User: The target is an Hpt domain-containing protein from Pseudomonas.

Target sequence: MLAQISPAVFDIDHVQRLVGNDKTGLHALLRELRTSNFHDLQLLRRQDQDVEALGELAHRIKGAAQIVRAQEVVYRCERLERRCNDKTLAPVDLKMDVEALLQAMLHLDRQLASHALCSNHTE

Starting binder: NERQREILDFFEEVLEVVDEETKEAITELIEIVRDYFARSPDDPVGSSFYRTLFVIIEIYKEQLEAQ

Predicted starting complex, target first:
């Protein structure tokens, strides 16, 4: 028995229940989340903001990710937010945390895309 | 803040009209929203959190109006 496997990137069943089992509503929510996550990803890549602004961005990304139980994104946001509050860190140390968050967001987007194309819309 | 209170009040109304499984999910959402408002009281309305939240709000506004 393998108790350490946790492959879910986000919880589609939870999101389905959240919108009252409205399939059109589910697709609208996933589409909006993809759009807003790409916007946040673009902001995250723009390193013209100070460390405080970066921490605030991580916090906002975390909020949206919590709605769908995207736990890897939540974890990466929490880590980045904590490190933004640690004044002993150099900017280069934040770059690795930023990249890890970016990769988690991209992985989430691939999973959102696969569910946005879920069965029954074509034959 | 008045916008924040209106949002929470809206979801409390939603709890009264949804089935038990949806009620559990909306209850969890309310906790996420309360925590977010407490920690980010000045977050701009255009943020990804609010954009995602407003989709959910619109879904339930349509359902409540259809009733």
């Amino acid at each position: 028995m393998l108790a350490q496997i946790s492959p879910a990137v986000f919880d589609i069943d939870h999101v389905q229940r959240l919108v009252g089992n409205d399939k059109t509503g589910l697709h609208a929510l996933l589409r909006e989340l993809r759009t807003s996550n790409f916007h946040d990803l673009q902001l995250l890549r723009r390193q013209d903001q100070d460390v405080e602004a970066l921490g605030e961005l991580a916090h906002r990304i975390k909020g949206a990710a919590q709605i769908v139980r995207a736990q890897e994104v939540v974890y990466r946001c929490e880590r980045l937010e904590r490190r933004c509050n640690d004044k002993t860190l150099a900017p280069v140390d934040l770059k690795m945390d930023v990249e890890a968050l970016l990769q988690a967001m991209l992985h989430l987007d691939r999973q959102l895309a696969s569910h946005a194309l879920c069965s029954n819309h074509t034959e | 803040n008045e916008r924040q209170r209106e949002i929470l009040d809206f979801f409390e109304e939603v709890l009264e009209v949804v089935d038990e499984e949806t009620k559990e999910a909306i209850t969890e959402l309310i906790e996420i929203v309360r925590d977010y408002f407490a920690r980010s009281p000045d977050d701009p309305v255009g943020s990804s959190f609010y954009r995602t939240l407003f989709v959910i709000i619109e879904i339930y506004k349509e359902q409540l109006e259809a009733q």

Reply: Every structure and binding outcome here comes from prediction, not measurement.

User: The first trial gives the binder leucine in place of Ile32, which touches target Gln66, and threonine in place of Ile59, which touches target Val19 and Gly25. Does this weaken or strengthen its grip?

Reply: Neither; the predicted grip is essentially unchanged, so the starting binder remains the running best. Both new side chains keep the old partners, which may explain the tie, and Thr59 also reaches target Asp22.

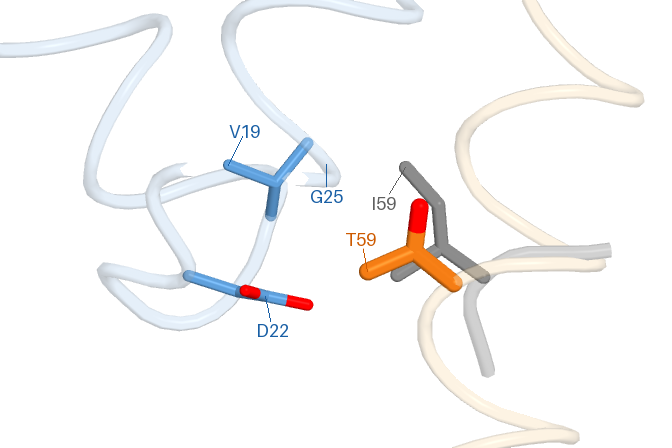
Threonine in place of Ile59 near target Val19, Asp22 and Gly25, with the old side chain gray, the new one orange and target residues blue. Only one of the repeated predictions is pictured each time, with dashes for its possible hydrogen bonds; a bond that most other predictions lack is treated as absent in the text.

User: Binder Tyr60 touches target Leu18 and Val19 and hydrogen-bonds to the Leu18 and Gly20 backbone; binder Glu62 has no steady contact. Does histidine in place of Tyr60, with arginine in place of Glu62, bring stronger binding?

Reply: Yes, stronger binding is predicted, and both substitutions carry forward. His60 keeps the Leu18 bond and Val19 contact, Arg62 finds no partner, and binder Gln63 gains a bond to the target's Val19 backbone. The smaller ring may let this helix settle closer.

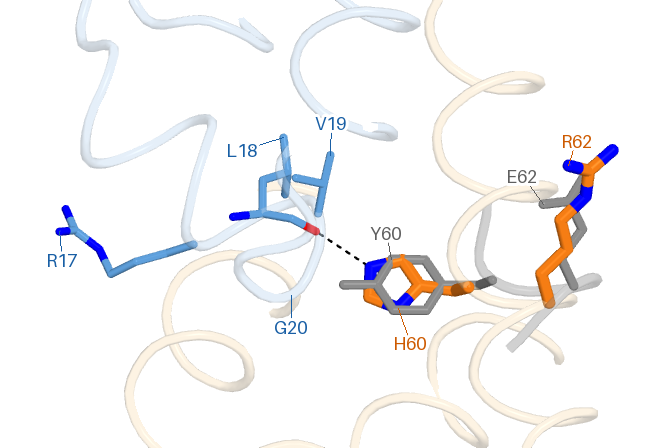
Histidine in place of Tyr60 and arginine in place of Glu62, with target Arg17 through Gly20.

User: Binder Phe49 rests on target Gly63 and Ile67, and binder His60 bonds to target Leu18. What's asparagine in place of Phe49, with tyrosine in place of His60, likely to do to binding?

Reply: Likely diminish it greatly, the prediction says. Tyr60 regains its bond to target Gly20, but Asn49 turns to target Arg60, and binder Ser48 loses target Ser36 and Asp40. Removing nonpolar cover from Gly63 and Ile67 probably contributes.

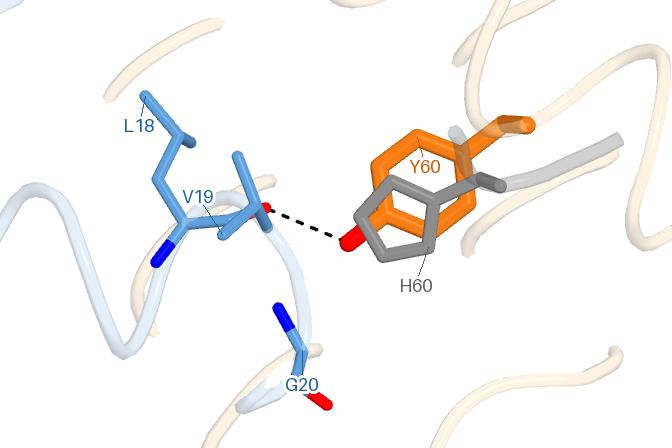
Tyrosine in place of His60, near target Leu18, Val19 and Gly20.

User: Binder Ser40 hydrogen-bonds to target His59. With histidine in place of Ser40, and leucine in place of Phe49 over target Gly63 and Ile67, does the binder hold on more tightly?

Reply: Seemingly not; its modelled grip loosens. His40 keeps the bond and Leu49 keeps both partners, but binder Ile32 slips off Ile67 and binder Tyr36 off Gly63, suggesting disturbed packing nearby.

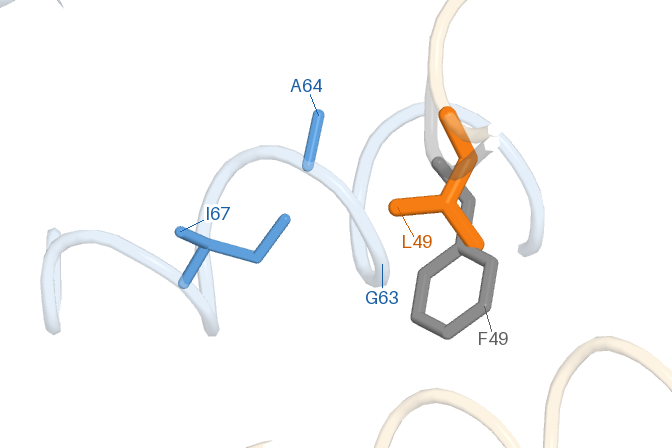
Leucine in place of Phe49, near target Gly63, Ala64 and Ile67.

User: Next come aspartate in place of Glu21, threonine in place of Ser47, isoleucine in place of Phe49 and valine in place of Thr52. On the target, the old residues respectively touch Arg17, graze Arg60, cover Gly63 and Ile67, and touch Ile67. How should this variant rank against the running best?

Reply: Above it in predicted binding, so all four carry forward. Asp21 and Ile49 keep the old partners, Thr47 settles against Arg60, Val52 adds target Leu29, and binder Leu53 reaches Ile67. A more continuous nonpolar surface may help, though no single substitution can be credited.

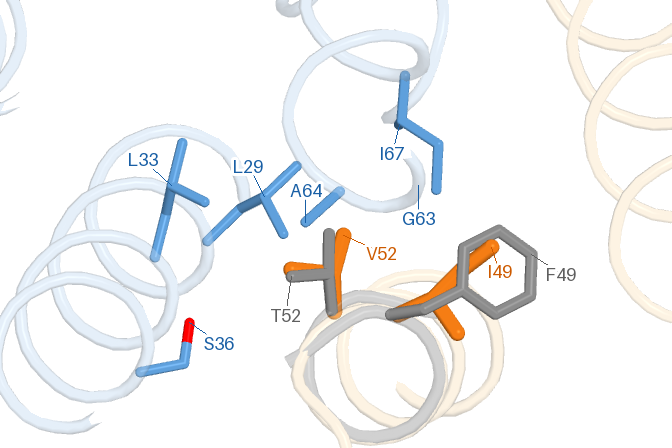
Valine in place of Thr52 and isoleucine in place of Phe49, near target Leu29, Leu33, Gly63 and Ile67.

User: Binder Arg39 touches target His59, near the similarly charged target Lys62; binder Asp43 touches target Arg60. Does glutamate in place of Arg39, with isoleucine in place of Asp43, bring stronger binding?

Reply: No; computed binding matches the running best, which stays. Both contacts persist and the like-charge pairing disappears, but binder Ser48 loses its hydrogen bond to target Asp40. These effects may cancel.

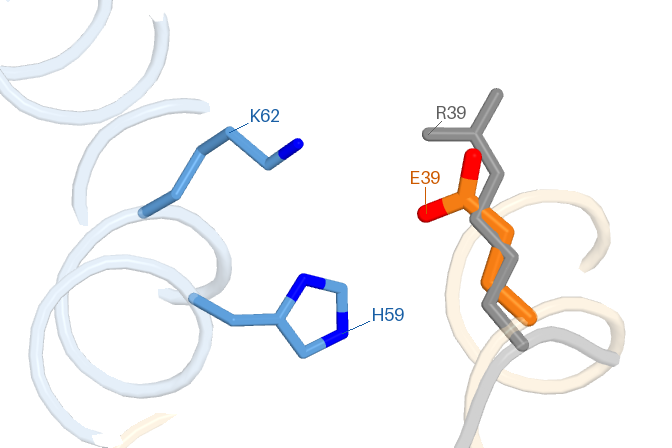
Glutamate in place of Arg39, near target His59 and Lys62.

User: Binder Glu28 forms a salt bridge with target Arg69, while binder Pro44 has no lasting contact. What's alanine in place of Glu28, with isoleucine in place of Pro44, likely to do?

Reply: Sharply diminish predicted binding. Ala28 only grazes target His14 and Arg69, and Ile44 finds no partner. The lost salt bridge is a plausible cause, though removing proline could also loosen the binder's loop.

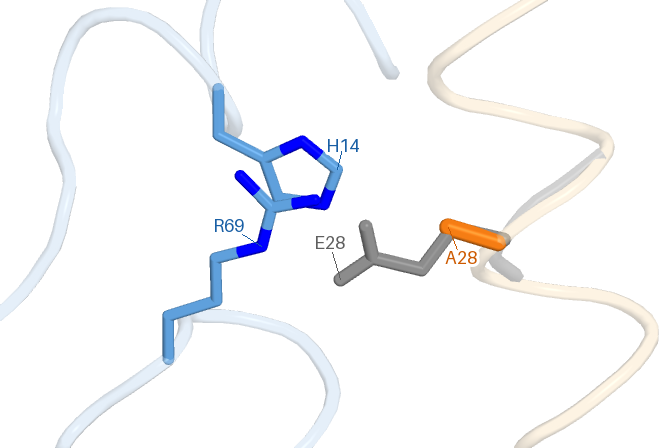
Alanine in place of Glu28, near target His14 and Arg69.

User: Binder Ala25 sits against target Arg17 and Leu18, and binder Tyr36 against target His59, Arg60 and Gly63. Does a variant with threonine in place of Ala25 and phenylalanine in place of Tyr36 hold on more tightly?

Reply: Seemingly not; its predicted grip loosens greatly. Phe36 keeps all three partners. Thr25 adds target His14 and a hydrogen bond to Arg17, but binder Asp21 and Thr22 both lose that arginine. Crowding at position 25 or the missing tyrosine hydroxyl could be responsible.

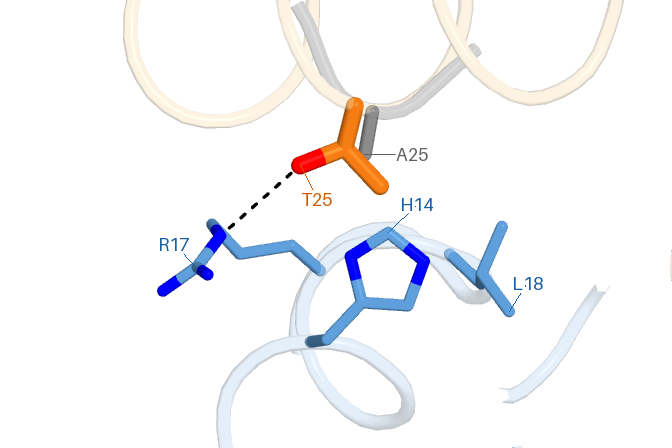
Threonine in place of Ala25, near target His14, Arg17 and Leu18.

User: Binder Arg39 touches target His59, and binder Ile56 touches target Leu29. How should lysine in place of Arg39, with leucine in place of Ile56, rank?

Reply: Level with the running best in the predictions, so neither is kept. Lys39 still meets His59, and Leu56 adds target Leu18. Both preserve the side chain's character, which probably explains the tolerance.

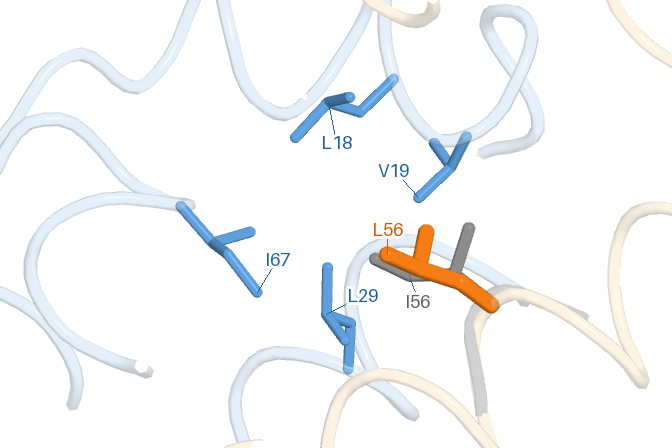
Leucine in place of Ile56, near target Leu18, Val19, Leu29 and Ile67.

User: Binder Leu53 touches target Ile67, and binder Gln63 bonds to the target's Val19 backbone. Does alanine in place of Leu53, with isoleucine in place of Gln63, weaken or strengthen the grip?

Reply: Neither; the modelled grip is about the same, and the running best stands. Both old contacts vanish, while Ile63 meets target Asp22. Those contacts may be peripheral, or the new one may compensate.

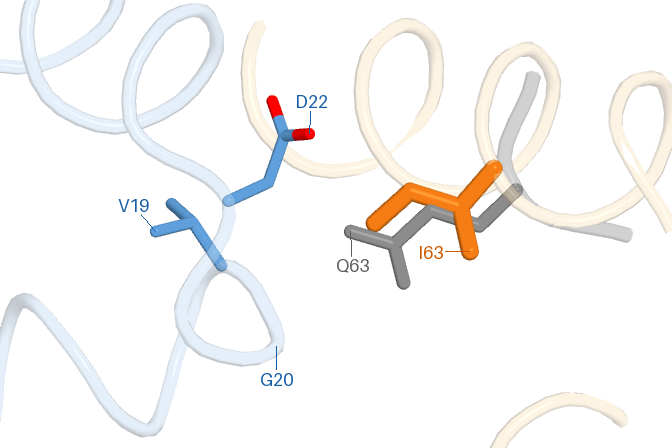
Isoleucine in place of Gln63, near target Val19, Gly20 and Asp22.

User: Binder Ile49 covers target Gly63 and Ile67, and binder Val52 spans target Leu29 and Ile67. Does leucine in place of Ile49, with threonine in place of Val52, bring stronger binding?

Reply: No, predicted binding weakens. Leu49 keeps both partners, but Thr52 loses Leu29. A hydroxyl may suit this nonpolar patch poorly, and leucine's different branching could also matter.

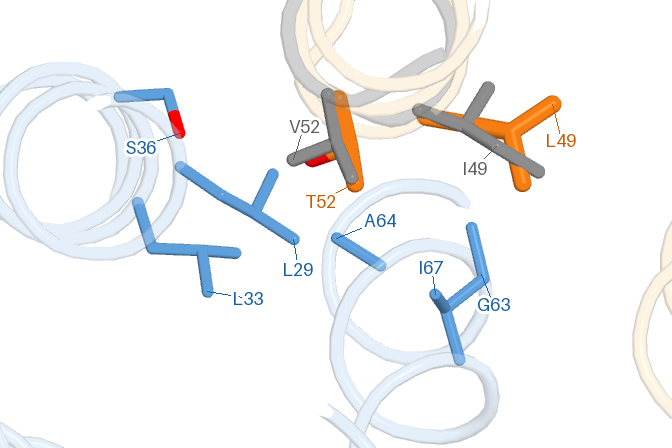
Threonine in place of Val52 and leucine in place of Ile49, near target Leu29, Leu33, Gly63 and Ile67.

User: Binder Tyr36 lies across target His59, Arg60 and Gly63, and binder Ile56 against target Leu29. What's glutamine in place of Tyr36, with phenylalanine in place of Ile56, likely to do?

Reply: Diminish binding a great deal, by prediction. Gln36 bonds to the His59 backbone but gives up Arg60, Phe56 trades Leu29 for target Leu18, and binder Ser40 loses its His59 bond. New polar contacts, including a salt bridge from binder Arg39 to target Glu81, apparently cannot make up the losses.

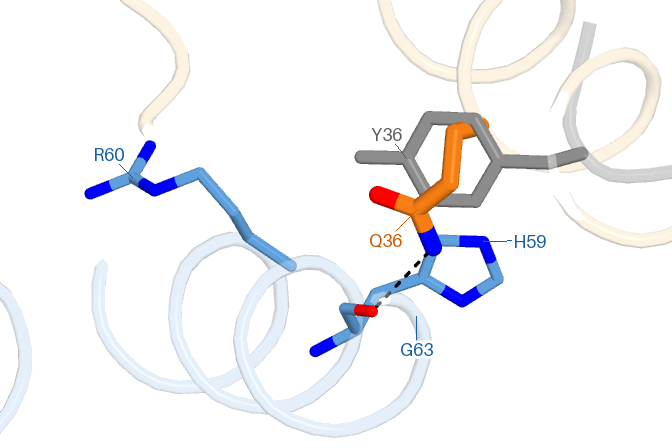
Glutamine in place of Tyr36, near target His59, Arg60 and Gly63.

User: Binder Ile26 touches target Leu18. With tyrosine in place of Ile26, and leucine in place of Ile49 over target Gly63 and Ile67, does the binder hold on more tightly?

Reply: Seemingly not; its computed grip is far looser. Both keep their partners, and Tyr26 adds a bond to the Leu18 backbone, but binder Asp21, Thr22 and Ala25 all lose target Arg17. The bulky ring may push that stretch of helix away.

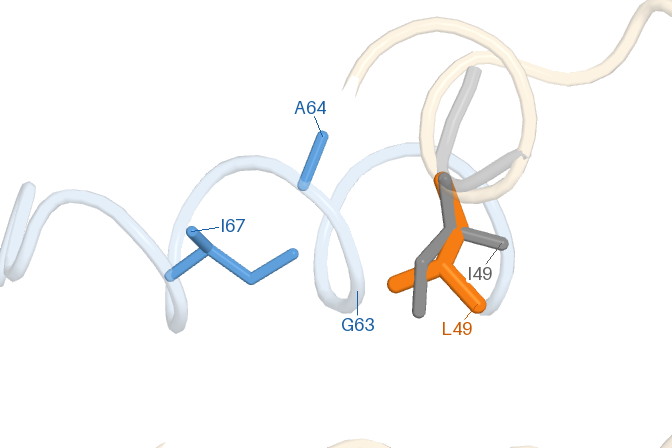
Leucine in place of Ile49, near target Gly63, Ala64 and Ile67.

User: Now take tyrosine in place of Ile26, threonine in place of Tyr36, asparagine in place of Ser40 and leucine in place of His60. Binder Ile26 and His60 contact target Leu18, while binder Tyr36 and Ser40 share target His59. How should this variant rank?

Reply: Far below the running best in predicted binding. Tyr26 bonds to the Leu18 backbone, but the other three scarcely reach the target, and the same three contacts with target Arg17 disappear. Both ends of the interface seem to suffer.

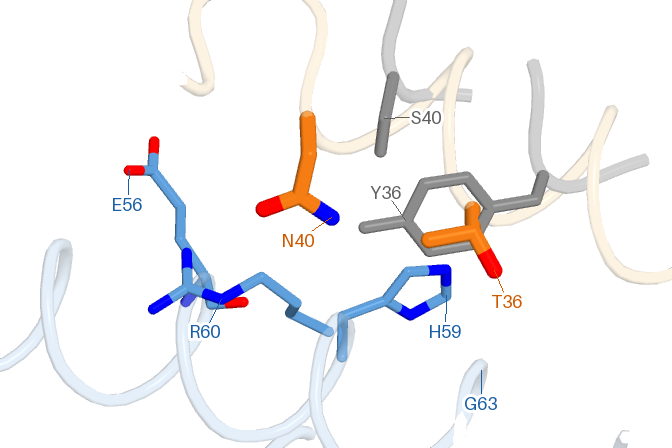
Threonine in place of Tyr36 and asparagine in place of Ser40, near target Glu56, His59, Arg60 and Gly63.

User: This trial has valine in place of Leu15, histidine in place of Ser40, leucine in place of Ile56 and asparagine in place of Gln63. Leu15 has no steady partner; the others contact target His59, Leu29 and Val19, respectively. Is the grip weakened or strengthened?

Reply: Neither, by prediction, so none is kept. Val15 stays off the interface, His40 bonds to His59, Leu56 adds target Leu18, and Asn63 loses the Val19 bond. Tolerance of His40 here hints that Leu49 causes the decline when those two are paired.

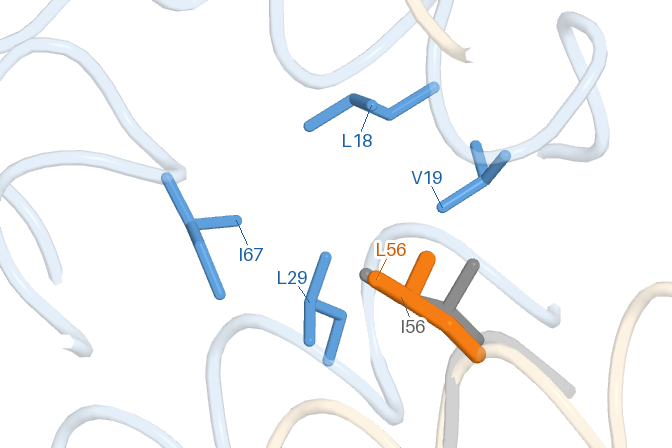
Leucine in place of Ile56, near target Leu18, Val19, Leu29 and Ile67.

User: Consider alanine in place of Leu29, lysine in place of Arg51, glycine in place of Leu53 and arginine in place of Ile59. Both binder leucines touch target Ile67, the first also Leu18; Arg51 forms a salt bridge with target Glu32; Ile59 touches target Val19, Asp22 and Gly25. Does stronger binding result?

Reply: No, modelled binding weakens greatly. Arg59 gains a salt bridge with Asp22, but Lys51 loses the one with Glu32, Ala29 only brushes Leu18, and Gly53 has no steady contact. Lost nonpolar packing probably contributes, and glycine may destabilize the helix.

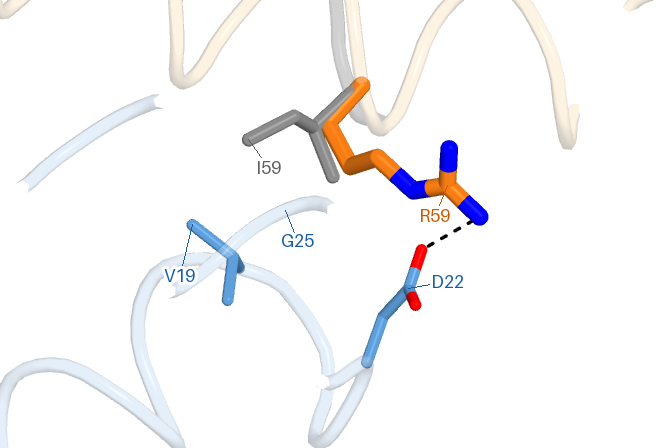
Arginine in place of Ile59, near target Val19, Asp22 and Gly25.

User: Binder Asn1 has no regular partner, and binder Arg39 touches target His59 near target Lys62. What's glycine in place of Asn1, with glutamate in place of Arg39, likely to do?

Reply: Likely enhance binding, the prediction says, and both carry forward. Gly1 stays off the interface, while Glu39 keeps His59 without placing a like charge beside Lys62. Reduced repulsion may help, but the earlier trial containing Glu39 is a tie, so the cause is uncertain.

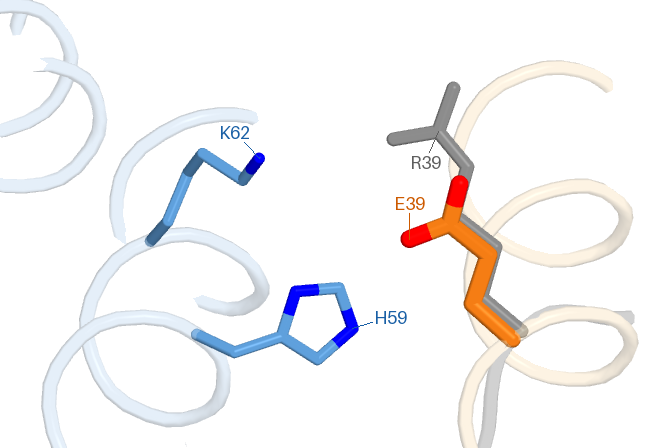
Glutamate in place of Arg39, near target His59 and Lys62.

User: Binder Leu15 lies off the interface, and binder Glu39 touches target His59. With valine in place of Leu15 and arginine in place of Glu39, does the binder hold on more tightly?

Reply: Seemingly not; its predicted grip stays similar, and the running best stands. Arg39 touches His59 and again sits near target Lys62, so that repulsion seems minor. The contacts do not fully explain the preceding gain.

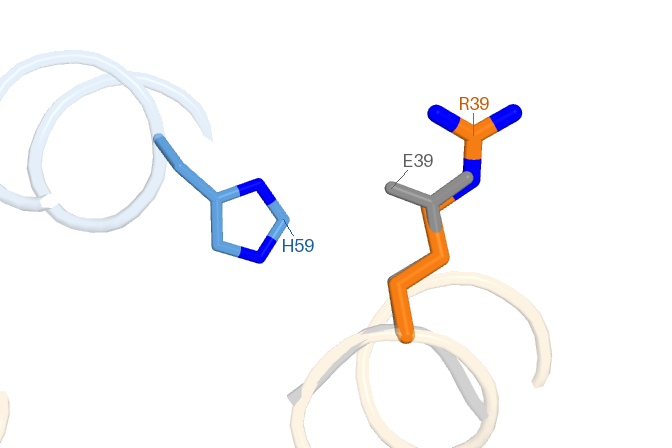
Arginine in place of Glu39, near target His59.

User: Take asparagine in place of Ile32, leucine in place of Ile49, asparagine in place of Arg51 and lysine in place of Gln63. On the target, the old residues respectively contact Gln66 and Ile67, Gly63 and Ile67, Glu32 and Ser36, and Val19. How should this variant rank?

Reply: Below the running best in computed binding. Leu49 keeps its partners and Lys63 bonds to the target's Gly20 backbone, but Asn32 hardly makes contact and Asn51 lacks the Glu32 salt bridge. Binder Val52 and Leu53 also leave Ile67, so thinner packing there may contribute.

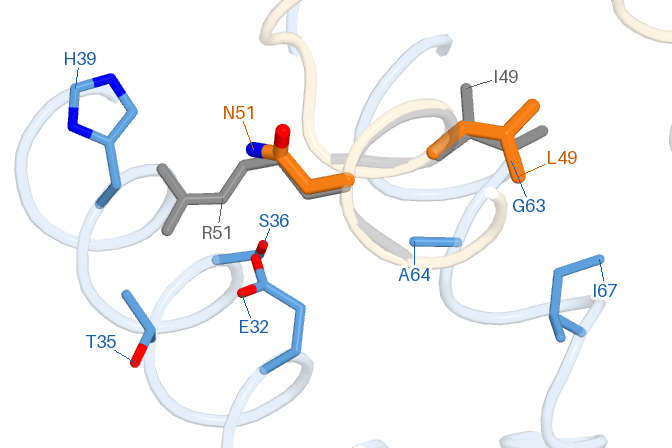
Leucine in place of Ile49 and asparagine in place of Arg51, near target Glu32, Ser36, Gly63 and Ile67.

User: Which design is best overall, and what does this target want?

Reply: The best design carries Gly1, Asp21, Glu39, Thr47, Ile49, Val52, His60 and Arg62. It is predicted to bind far better than the start, with a confidently modelled interface.

Final binder: GERQREILDFFEEVLEVVDEDTKEAITELIEIVRDYFAESPDDPVGTSIYRVLFVIIEIHKRQLEAQ

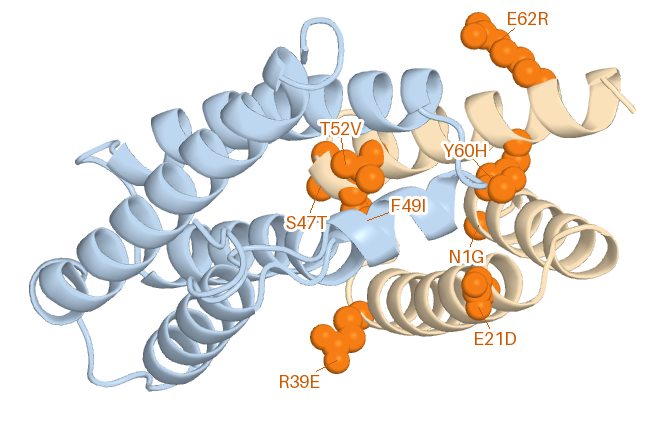
The final complex, with the target pale blue, the binder pale orange and side chains that differ from the start as orange spheres.

The predictions favor nonpolar side chains on the binder's second and third helices, covering target Leu18, Leu29, Gly63 and Ile67. Binder Ile26, Leu29, Ile32, Ile49, Val52 and Ile56 supply them, with leucine tolerated at 32 and 56. Around that core, they favor binder Tyr36 across target His59 and Arg60, salt bridges from binder Glu28 to target Arg69 and binder Arg51 to target Glu32, and binder His60 bonded to the target's Leu18 backbone. Binder positions 39 and 63 accept more variety.

Because substitutions always come in groups, individual effects are inferred. With that caution, the predictions favor avoiding extra bulk at binder positions 25 and 26, leucine at 49, polar residues at 32, 49 and 52, replacement of Tyr36, and any new hydrogen bond or salt bridge that costs existing packing.